# Tuning an antibody Fv against a LAGLIDADG homing endonuclease

The starting design is an antibody Fv that sits across a largely helical face of its target, a LAGLIDADG homing endonuclease from Bacillota. All structures and effects on binding here come from computer prediction, and none has been measured.

Target sequence: MVDNNTIMESGICIECGAKGIDGLSCYEMFQFPLVWEHNDPKLYDLHFWLVSCYMIQHPSNYTEDGYNLLIKLFTHAYDNKWGTDYILRKNRELVLKIGKITNPLPNHKRKRIYRKWSMTIEDIYINGEKNAINNISKWRDMIRKDLQI

Starting design: VH: DVQLQESGPSLVKPSQTLSLTCSVTGDSISSYYLSWIRKFPGNRLEYMGYVLDFFFIVYNPSLKSRISITRDTSKNQYYLDLNSVTTEDTATYYCANWGYDYWGQGTLVTVSA VL: DIVLTQSPATLSVTPGNSVSLSCRASQSIKILFHWYQQKSHESPRLLIKYGKILESGIPSRFSGSGSGTDFTLSINSVETEDFGMYFCQQLVSINKTFGGGTKLEIK

Predicted complex (target, then binder):
Amino acid sequence: MVDNNTIMESGICIECGAKGIDGLSCYEMFQFPLVWEHNDPKLYDLHFWLVSCYMIQHPSNYTEDGYNLLIKLFTHAYDNKWGTDYILRKNRELVLKIGKITNPLPNHKRKRIYRKWSMTIEDIYINGEKNAINNISKWRDMIRKDLQI
Amino acid sequence: DVQLQESGPSLVKPSQTLSLTCSVTGDSISSYYLSWIRKFPGNRLEYMGYVLDFFFIVYNPSLKSRISITRDTSKNQYYLDLNSVTTEDTATYYCANWGYDYWGQGTLVTVSA
Amino acid sequence: DIVLTQSPATLSVTPGNSVSLSCRASQSIKILFHWYQQKSHESPRLLIKYGKILESGIPSRFSGSGSGTDFTLSINSVETEDFGMYFCQQLVSINKTFGGGTKLEIK
């Protein structure tokens, strides 16, 4: 993943459909909750969910195998209510068994396919830091539901 | 407290690969979120890239064809490789955590024939 | 990408006086913005995070203000230990651009 900037057309992410608030791309909006975590340990406890929710909605960053690994890790962690330390250990085990995870193509050459989601990074960004814990938790729940697996 | 320390060669020849290590001690949280920054002669700072857990690696686009950032969680170490260096890559190289409140002391790398 | 313009390039001050350092962004970055101090032969030191929040261990004579595009670092009653370089950084774009720096030196 050499360049993770998202492609926006008319202010809409061509991959996840999020609206670019304040003229920001999805990647740029994603930087805000990452920085908010620095000030809030409870928000940091949701770090895996924040990152995985964003990544699941931007599959162009991954190989097919890498994306399937991410989906499997997310759904198993969600369904079994895994804690952060256990998730990190499982992630390391899975990565060791699978080859290339990130898409080797330059960002501008990656294939992007739109998928509609019930909730995106737009909803996290626009509702601000004070609502982030609740909204990241909801984002996780909505993605799990939208995946239908 | 977190402590970060850069290590590696101080002199690299043009066209070679510059390879540096950042060793992290202390709080384990910062060992997952590490950035590389360099300072050129003339006091210009450049963000190079960072790695998070969960497959999230970001490079400065100006470096993306030459840079690789990797980690070894068993050693609490992060690695920077910069390929095909030129004299323009002469700089002091720093590692820092994602909050930028902890920095290594820096290591000067000179690229010279 | 987002350009940060710091001014002035050099600021000469007598200890005890107060100063303000400017950093202007080419587009809005809201509050994702940090100030750093770097003394000769030292690593950068985070002073102010999110434009206005004082980092732990930083003296209260330092303060930050602004949001959006115009940010100011203020030092009330400069002390001799405050001389050195000051950098701003934006955290919004992929390049996480730094400003060119302001040198604070003794008058």
């Amino acid at each position: 993943m050499v360049d993770n900037n998202t492609i926006m057309e008319s202010g809409i992410c061509i991959e996840c459909g999020a609206k670019g608030i304040d003229g920001l791309s999805c990647y740029e909006m994603f930087q805000f909750p990452l920085v908010w975590e620095h000030n809030d340990p409870k928000l940091y406890d949701l770090h895996f969910w924040l990152v995985s929710c964003y990544m699941i909605q931007h599959p162009s960053n991954y190989t097919e195998d890498g994306y399937n690994l991410l989906i499997k890790l997310f759904t198993h962690a969600y369904d079994n209510k895994w804690g952060t330390d256990y998730i990190l250990r499982k992630n390391r085990e899975l990565v060791l068994k699978i080859g290339k995870i990130t898409n080797p193509l330059p960002n501008h050459k990656r294939k992007r396919i739109y998928r509609k989601w019930s909730m995106t990074i737009e909803d996290i960004y626009i509702n601000g830091e004070k609502n982030a814990i609740n909204n990241i938790s909801k984002w996780r729940d909505m993605i799990r539901k939208d995946l239908q697996i | 407290d977190v402590q970060l320390q850069e290590s590696g060669p101080s002199l690299v020849k043009p066209s070679q690969t510059l390879s540096l290590t950042c060793s992290v001690t202390g709080d384990s949280i910062s060992s997952y979120y590490l950035s590389w920054i360099r300072k050129f002669p003339g006091n210009r700072l450049e963000y190079m890239g960072y790695v998070l857990d969960f497959f999230f690696i970001v490079y400065n686009p100006s470096l993306k064809s030459r840079i690789s950032i990797t980690r070894d969680t068993s050693k609490n170490q992060y690695y920077l490789d910069l390929n095909s260096v030129t004299t323009e890559d002469t700089a002091t190289y720093y590692c820092a955590n994602w909050g930028y409140d902890y920095w290594g002391q820096g290591t000067l790398v000179t690229v010279s024939a | 990408d987002i350009v940060l313009t710091q001014s002035p390039a050099t600021l000469s001050v007598t200890p005890g006086n107060s100063v303000s350092l400017s950093c202007r962004a080419s587009q809005s970055i809201k509050i994702l913005f940090h100030w750093y101090q770097q003394k000769s032969h030292e690593s950068p030191r985070l002073l102010i995070k999110y434009g206005k929040i004082l980092e732990s261990g930083i003296p209260s004579r330092f303060s930050g203000s602004g949001s959006g595009t115009d940010f100011t670092l203020s030092i009330n009653s400069v002390e001799t230990e405050d001389f050195g370089m000051y950098f701003c950084q934006q955290l919004v774009s992929i390049n996480k651009t730094f400003g060119g720096g302001t040198k604070l030196e003794i008058k």

Numbering runs sequentially along each chain. Binder residues are marked VH or VL, and unmarked residues belong to the target.

In CDR-H2, VH Phe54, Phe55 and Phe56 cover a mostly hydrophobic surface that includes Phe48, Met55, Leu69 and Val95. CDR-H1 reaches Tyr44 and His47, while VH Trp98 lies against Glu37 and His38. The VL loops follow the helix from Tyr27 to Asn39. Each trial mutates the parent, meaning the best design so far, and is compared with it.

## Trial 1: VL Ser93Asn

VL Ser93, in CDR-L3, only grazes Tyr27. The Ser93Asn variant's predicted affinity for the target decreases. Its pose is too uncertain to interpret, so the contacts offer no explanation. Serine stays.

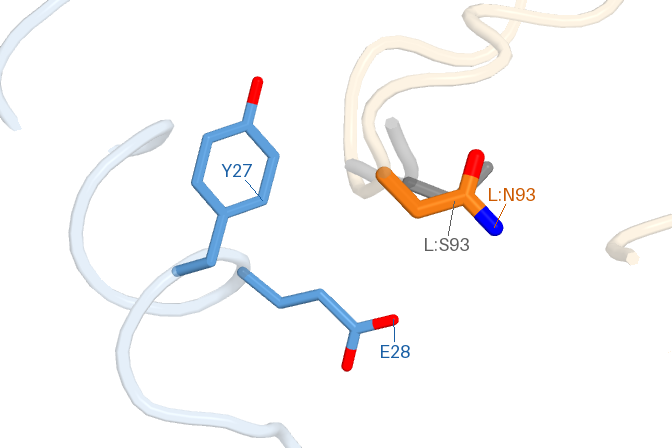
VL Ser93Asn laid onto the parent's pose near Tyr27 and Glu28, with the old side chain gray, the new one orange and target residues blue. Only one of the repeated predictions is pictured each time, with dashes for its possible hydrogen bonds; the text goes by what most predictions agree on, which may be fewer bonds.

## Trial 2: VH Ile29Asp and Tyr50Ile

VH Ile29, in CDR-H1, rests on Tyr44, and VH Tyr50, in CDR-H2, brushes Tyr27, Gln31 and Leu34. The binder bearing both mutations is predicted to perform like the parent.

Neither new residue keeps a stable contact, though VH Trp98 gains a hydrogen bond to the Leu34 backbone. The original contacts may contribute little, or the new bond may offset their loss. The parent stands.

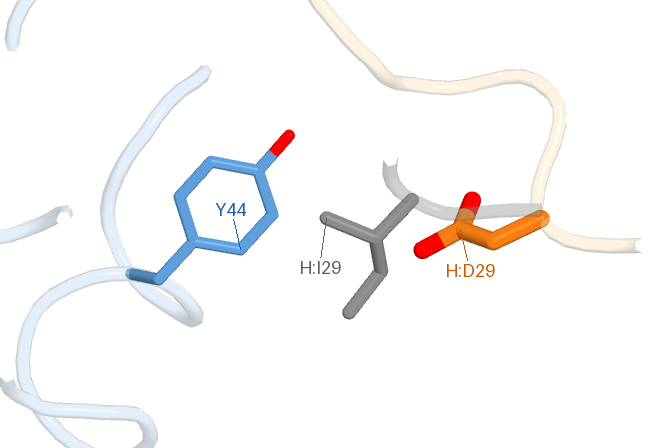
VH Ile29Asp beside Tyr44.

## Trial 3: VH Tyr33Trp

VH Tyr33, in CDR-H1, lies against Tyr44 and His47 and hydrogen-bonds to the latter. The prediction flags Tyr33Trp as possibly neutral for affinity.

The larger ring only skims Glu37 and His47. VH Phe54 and Phe55 lose some packing while VL Leu91 gains contact with Val35, so the changes may roughly cancel. Tyrosine stays.

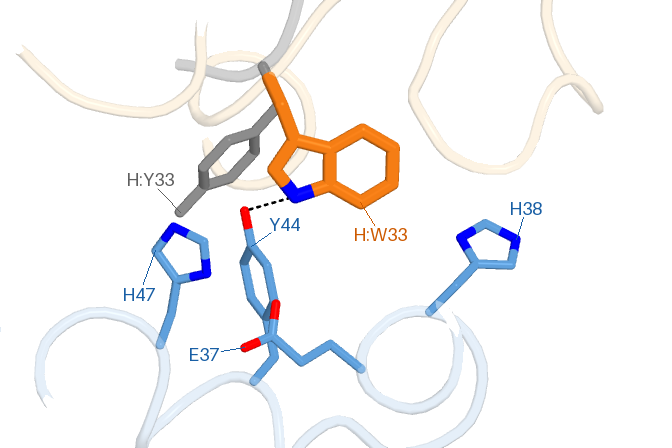
VH Tyr33Trp among Glu37, His38, Tyr44 and His47.

## Trial 4: VL Ile94Asn

VL Ile94, in CDR-L3, leans on Asp3 and Tyr27. If we introduce Ile94Asn, we expect steady binding.

The asparagine still packs against Tyr27 and now hydrogen-bonds to it, while VH Trp98 adds bonds to His38 and the Leu34 backbone. This site seems to accept either a nonpolar side chain or an amide. The parent is unchanged.

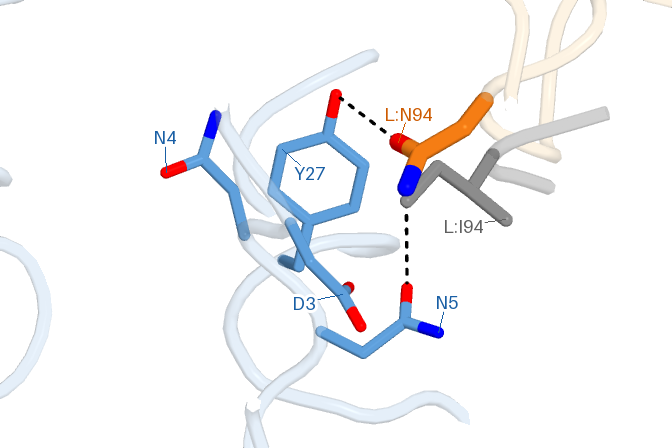
VL Ile94Asn with Asp3, Asn4, Asn5 and Tyr27.

## Trial 5: VL Val92Leu

VL Val92, also in CDR-L3, sits against Glu28. As modelled, Val92Leu is a large gain for binding.

Leucine keeps Glu28 and also reaches Leu24 and Phe32, although VH Phe55 loses Tyr62 and Asn91. The extra carbon probably lets the side chain bury a hydrophobic patch that valine is too short to cover. This variant becomes the parent.

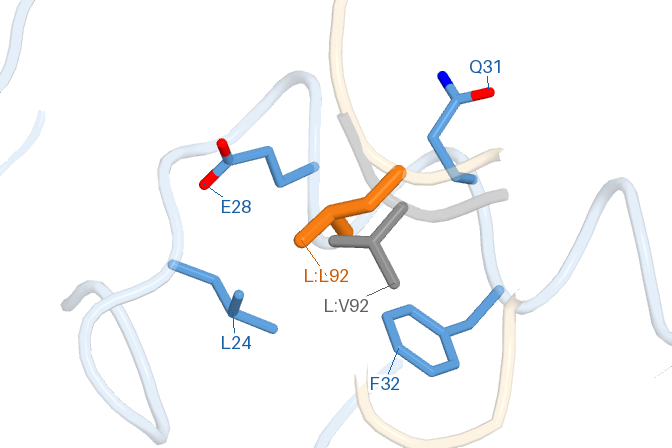
VL Val92Leu among Leu24, Glu28, Gln31 and Phe32.

## Trial 6: VH Val58Asp

VH Val58, in CDR-H2, makes only glancing contact with Asn4 and Tyr27. The Val58Asp variant's predicted affinity increases.

Aspartate hydrogen-bonds to both residues and packs against Tyr27. Nearby, VH Phe55 picks up Met55 and VH Phe56 picks up Asn4. A short carboxylate likely suits this spot because it can accept hydrogen bonds from the amide and the phenol, which valine cannot. The mutation is carried forward.

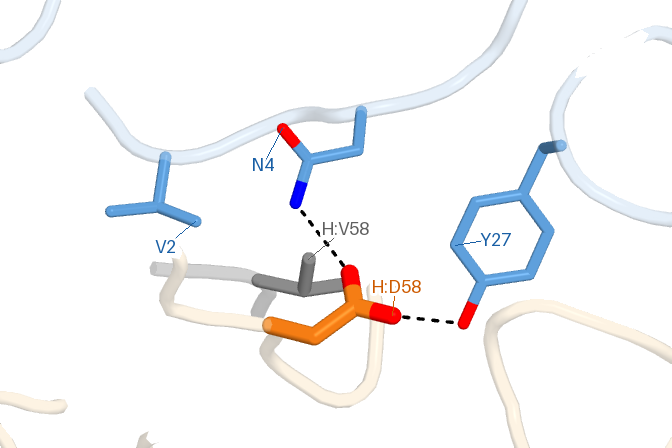
VH Val58Asp with Val2, Asn4 and Tyr27.

## Trial 7: VL Lys30Tyr

VL Lys30, in CDR-L1, forms a salt bridge with Asp22 and lies along Phe32. The binder bearing Lys30Tyr is predicted to match the parent.

Tyrosine gives up the salt bridge and covers Leu24 and Phe32, while VL Leu92 loses Leu24. The ring may simply take over surface that was already buried. Added VH packing on Leu70, Leu88 and Arg92 brings no net benefit, and lysine stays.

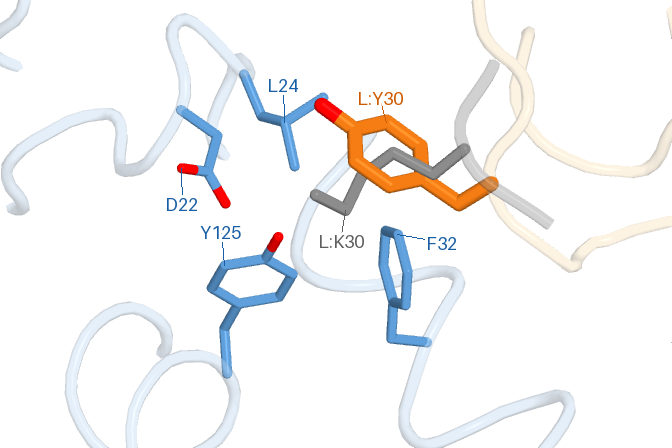
VL Lys30Tyr near Asp22, Leu24, Phe32 and Tyr125.

## Trial 8: VH Asp58Asn and Gly99Leu

VH Asp58 hydrogen-bonds to Asn4 and Tyr27, and VH Gly99, in CDR-H3, just reaches His38. The prediction flags this pair as a possible affinity loss.

VH Asn58 keeps only the bond to Tyr27, while VH Leu99 settles against His38. Losing Asn4 could be costly, as could replacing a flexible glycine, and the two effects cannot be separated here. Neither mutation is kept.

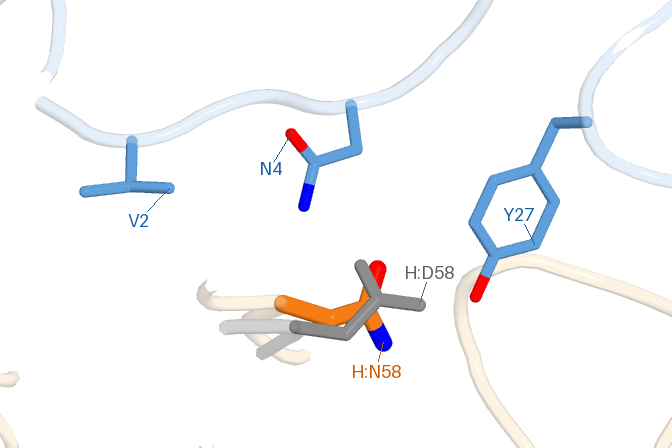
VH Asp58Asn with Val2, Asn4 and Tyr27.

## Trial 9: VH Ser30Asp and VL Lys30His

VH Ser30, in CDR-H1, has no stable target contact, whereas VL Lys30 pairs with Asp22 and touches Phe32. With both mutations in place, we expect binding to hold steady.

VH Asp30 grazes Tyr44, and VL His30 covers Leu24 and Phe32, as tyrosine did. Ring packing again seems able to stand in for the salt bridge. The parent stands.

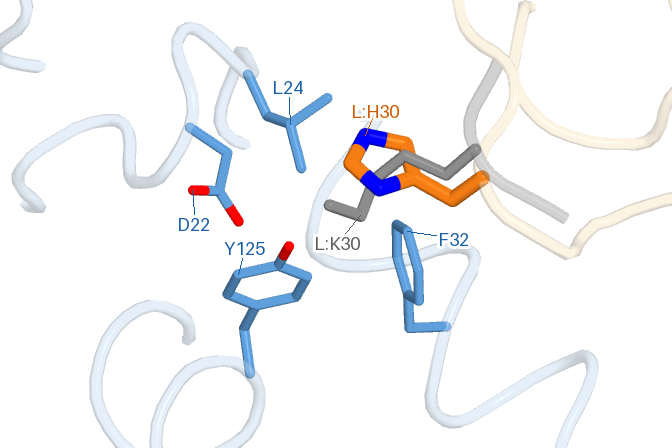
VL Lys30His near Asp22, Leu24, Phe32 and Tyr125.

## Trial 10: VH Asp58Tyr

VH Asp58 links Asn4 and Tyr27 through hydrogen bonds. As modelled, Asp58Tyr is a large loss for binding.

Tyrosine makes neither bond and only brushes Asn4. Despite some new contacts elsewhere, VH Tyr33 loses its packing on Tyr44 and His47, and VH Phe55 leaves Met55. The ring is probably too bulky for a site that suits a compact acceptor. Aspartate stays.

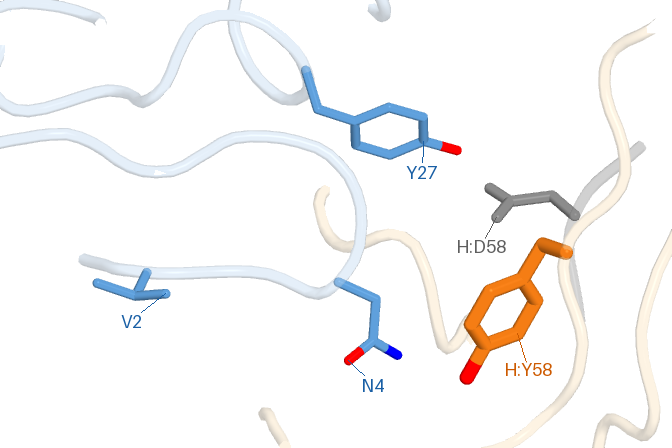
VH Asp58Tyr with Val2, Asn4 and Tyr27.

## Trial 11: VH Ser31Arg and VL Ile94Asn

VH Ser31, in CDR-H1, makes no lasting contact, and VL Ile94 now rests on Asn4, Asn5 and Tyr27. The double variant's predicted affinity increases.

VH Arg31 forms a salt bridge with Asp45 and packs against Thr84, while VL Asn94 bonds to Asn5 and stays on Tyr27. VH Ser30 gains a hydrogen bond to Asp85, and VH Trp98 gains bonds to Leu34 and His38. A long, positive side chain plausibly suits this acidic area. VL Ile94Asn alone was neutral, but in a different parent, so credit stays with the pair. Both are carried forward.

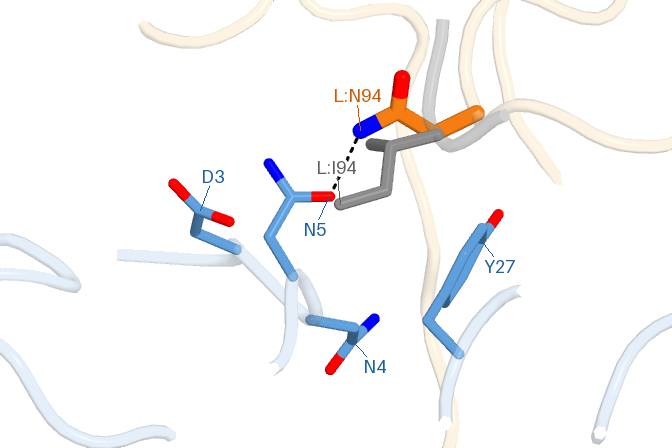
VL Ile94Asn with Asp3, Asn4, Asn5 and Tyr27.

## Trial 12: VH Ser30Thr

VH Ser30 now hydrogen-bonds to Asp85. The binder bearing Ser30Thr is predicted to do about as well as the parent.

Threonine trades that bond for contact with Leu88, apparently an even exchange. Serine stays.

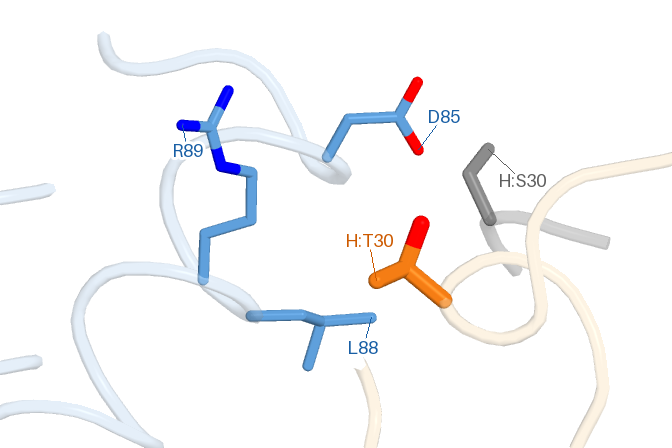
VH Ser30Thr near Asp85, Leu88 and Arg89.

## Trial 13: VH Tyr33Arg and Gly99Leu

VH Tyr33 bonds to Glu37 and lies against Tyr44 and His47, while VH Gly99 skims His38. The prediction flags these mutations as a possible drop in affinity.

VH Arg33 forms a salt bridge with Glu37 but loses the ring's packing, and VH Leu99 again meets His38. Contacts with Val2, His47 and Asp85 disappear elsewhere. The charge pair may be a poor substitute for an aromatic ring, but VH Gly99Leu also appeared in trial 8 and could be responsible. The parent stands.

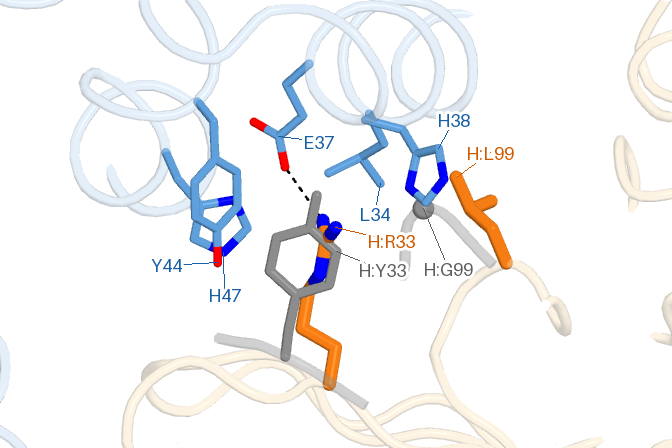
VH Tyr33Arg and Gly99Leu among Leu34, Glu37, His38, Tyr44 and His47.

## Trial 14: VH Arg31Leu and VL Leu32Trp

VH Arg31 engages Asp45 and Thr84, and VL Leu32, in CDR-L1, nestles against Gln31, Phe32 and Val35. If we introduce both mutations, we expect much looser binding.

VH Leu31 loses the salt bridge and only grazes Tyr44. VL Trp32 touches the same residues as before, but the binder shifts, and CDR-H2 loses contacts with Tyr54 and Met55 while gaining Tyr62 and Leu70. The missing charge, the added bulk or both may be at fault. Neither is kept.

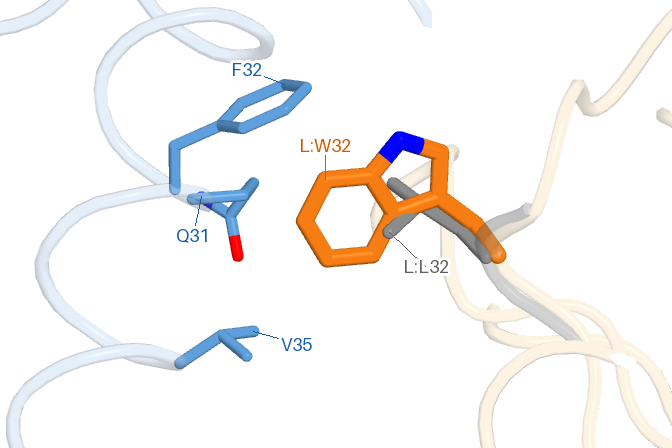
VL Leu32Trp with Gln31, Phe32 and Val35, the parent laid onto the variant's pose.

## Trial 15: VH Gly99His and VL Lys96Trp

VH Gly99 lightly touches His38, and VL Lys96, in CDR-L3, hydrogen-bonds to Tyr27 and Gln31. As modelled, this pair is a large loss for binding.

VH His99 packs against His38 and Tyr44 and makes a backbone bond to His38. VL Trp96 keeps only Gln31. VH Trp98 and VL His34 each lose a bond to His38, and VL Tyr50 swaps Glu129 for other partners. The added bulk may disrupt the network around His38, though neither mutation is isolated. The parent stands.

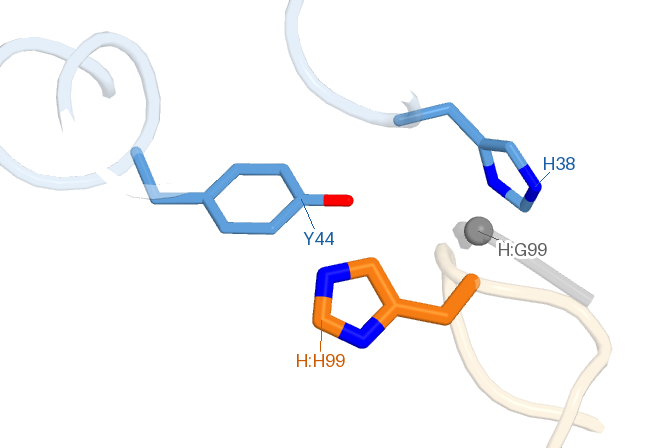
VH Gly99His beside His38 and Tyr44.

## Trial 16: VH Tyr50Phe and Phe55Leu

VH Tyr50 brushes Gln31 and Leu34, while VH Phe55 sits among Met55, Leu69, Asn91, Val95 and Ile101. The double variant's predicted affinity decreases.

VH Phe50 holds no stable contact, and VH Leu55 only skims Met55, Leu69 and Asn91. An underfilled hydrophobic pocket is a plausible cause, since VH Tyr50 was replaced without net cost in trial 2, but the pairing leaves this unproven. Both are dropped.

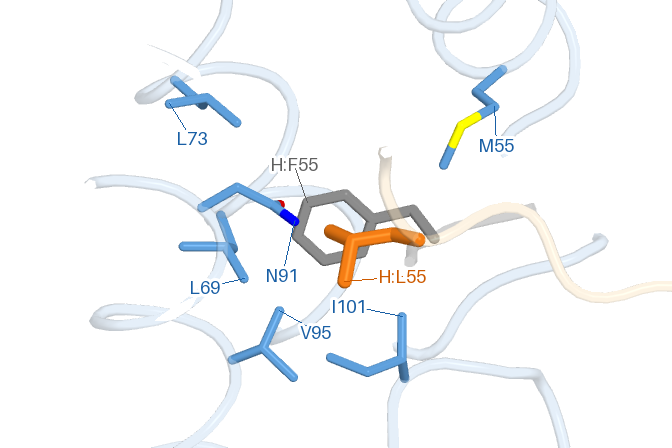
VH Phe55Leu among Met55, Leu69, Leu73, Asn91, Val95 and Ile101.

## Trial 17: VH Trp98Leu

VH Trp98, in CDR-H3, packs against Leu34 and His38 and hydrogen-bonds to His38 and the Leu34 backbone. The binder bearing Trp98Leu is predicted to underperform the parent.

Leucine only grazes His38, and VH Tyr100 and VL His34 lose their contacts with it too. Tryptophan's broad ring and NH donor probably organize this region in a way leucine cannot. Tryptophan stays.

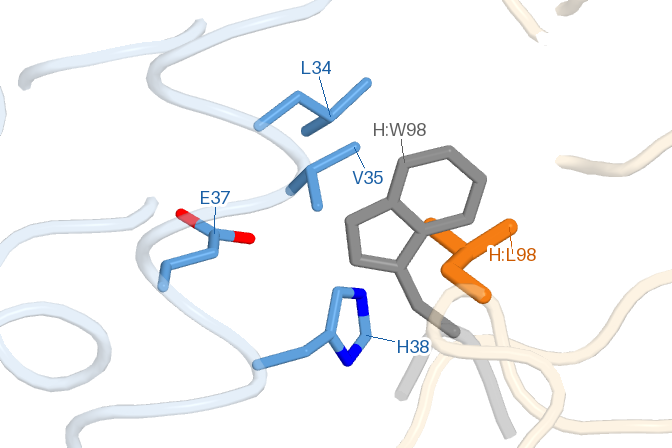
VH Trp98Leu among Leu34, Val35, Glu37 and His38.

## What this target wants

The best design comes from trial 11 and carries VH Ser31Arg and Val58Asp with VL Val92Leu and Ile94Asn. It is predicted to bind far better than the starting design, with a confidently modelled interface.

Final design: VH: DVQLQESGPSLVKPSQTLSLTCSVTGDSISRYYLSWIRKFPGNRLEYMGYVLDFFFIDYNPSLKSRISITRDTSKNQYYLDLNSVTTEDTATYYCANWGYDYWGQGTLVTVSA VL: DIVLTQSPATLSVTPGNSVSLSCRASQSIKILFHWYQQKSHESPRLLIKYGKILESGIPSRFSGSGSGTDFTLSINSVETEDFGMYFCQQLLSNNKTFGGGTKLEIK

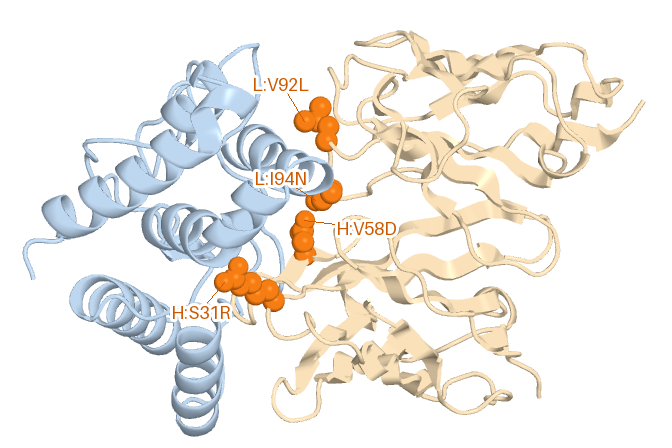
The final complex, with the target pale blue, the binder pale orange and side chains that differ from the start as orange spheres.

The predictions most clearly favor leucine at VL 92 to cover Leu24 and Phe32, aspartate at VH 58 to bond with Asn4 and Tyr27, and tryptophan at VH 98 against Leu34 and His38. With less certainty, they favor phenylalanine at VH 55 in the hydrophobic pocket, an aromatic ring at VH 33, and the combination of arginine at VH 31, facing Asp45, with asparagine at VL 94. Position 30 appears tolerant on both chains.

The predictions argue against a bulky ring at VH 58 and asparagine at VL 93. They also suggest caution about replacing VH Gly99 or putting tryptophan at VL 32 or 96, although those changes were only tried in pairs. Overall, they favor side chains that reach a nearby partner while leaving the surrounding contacts largely intact.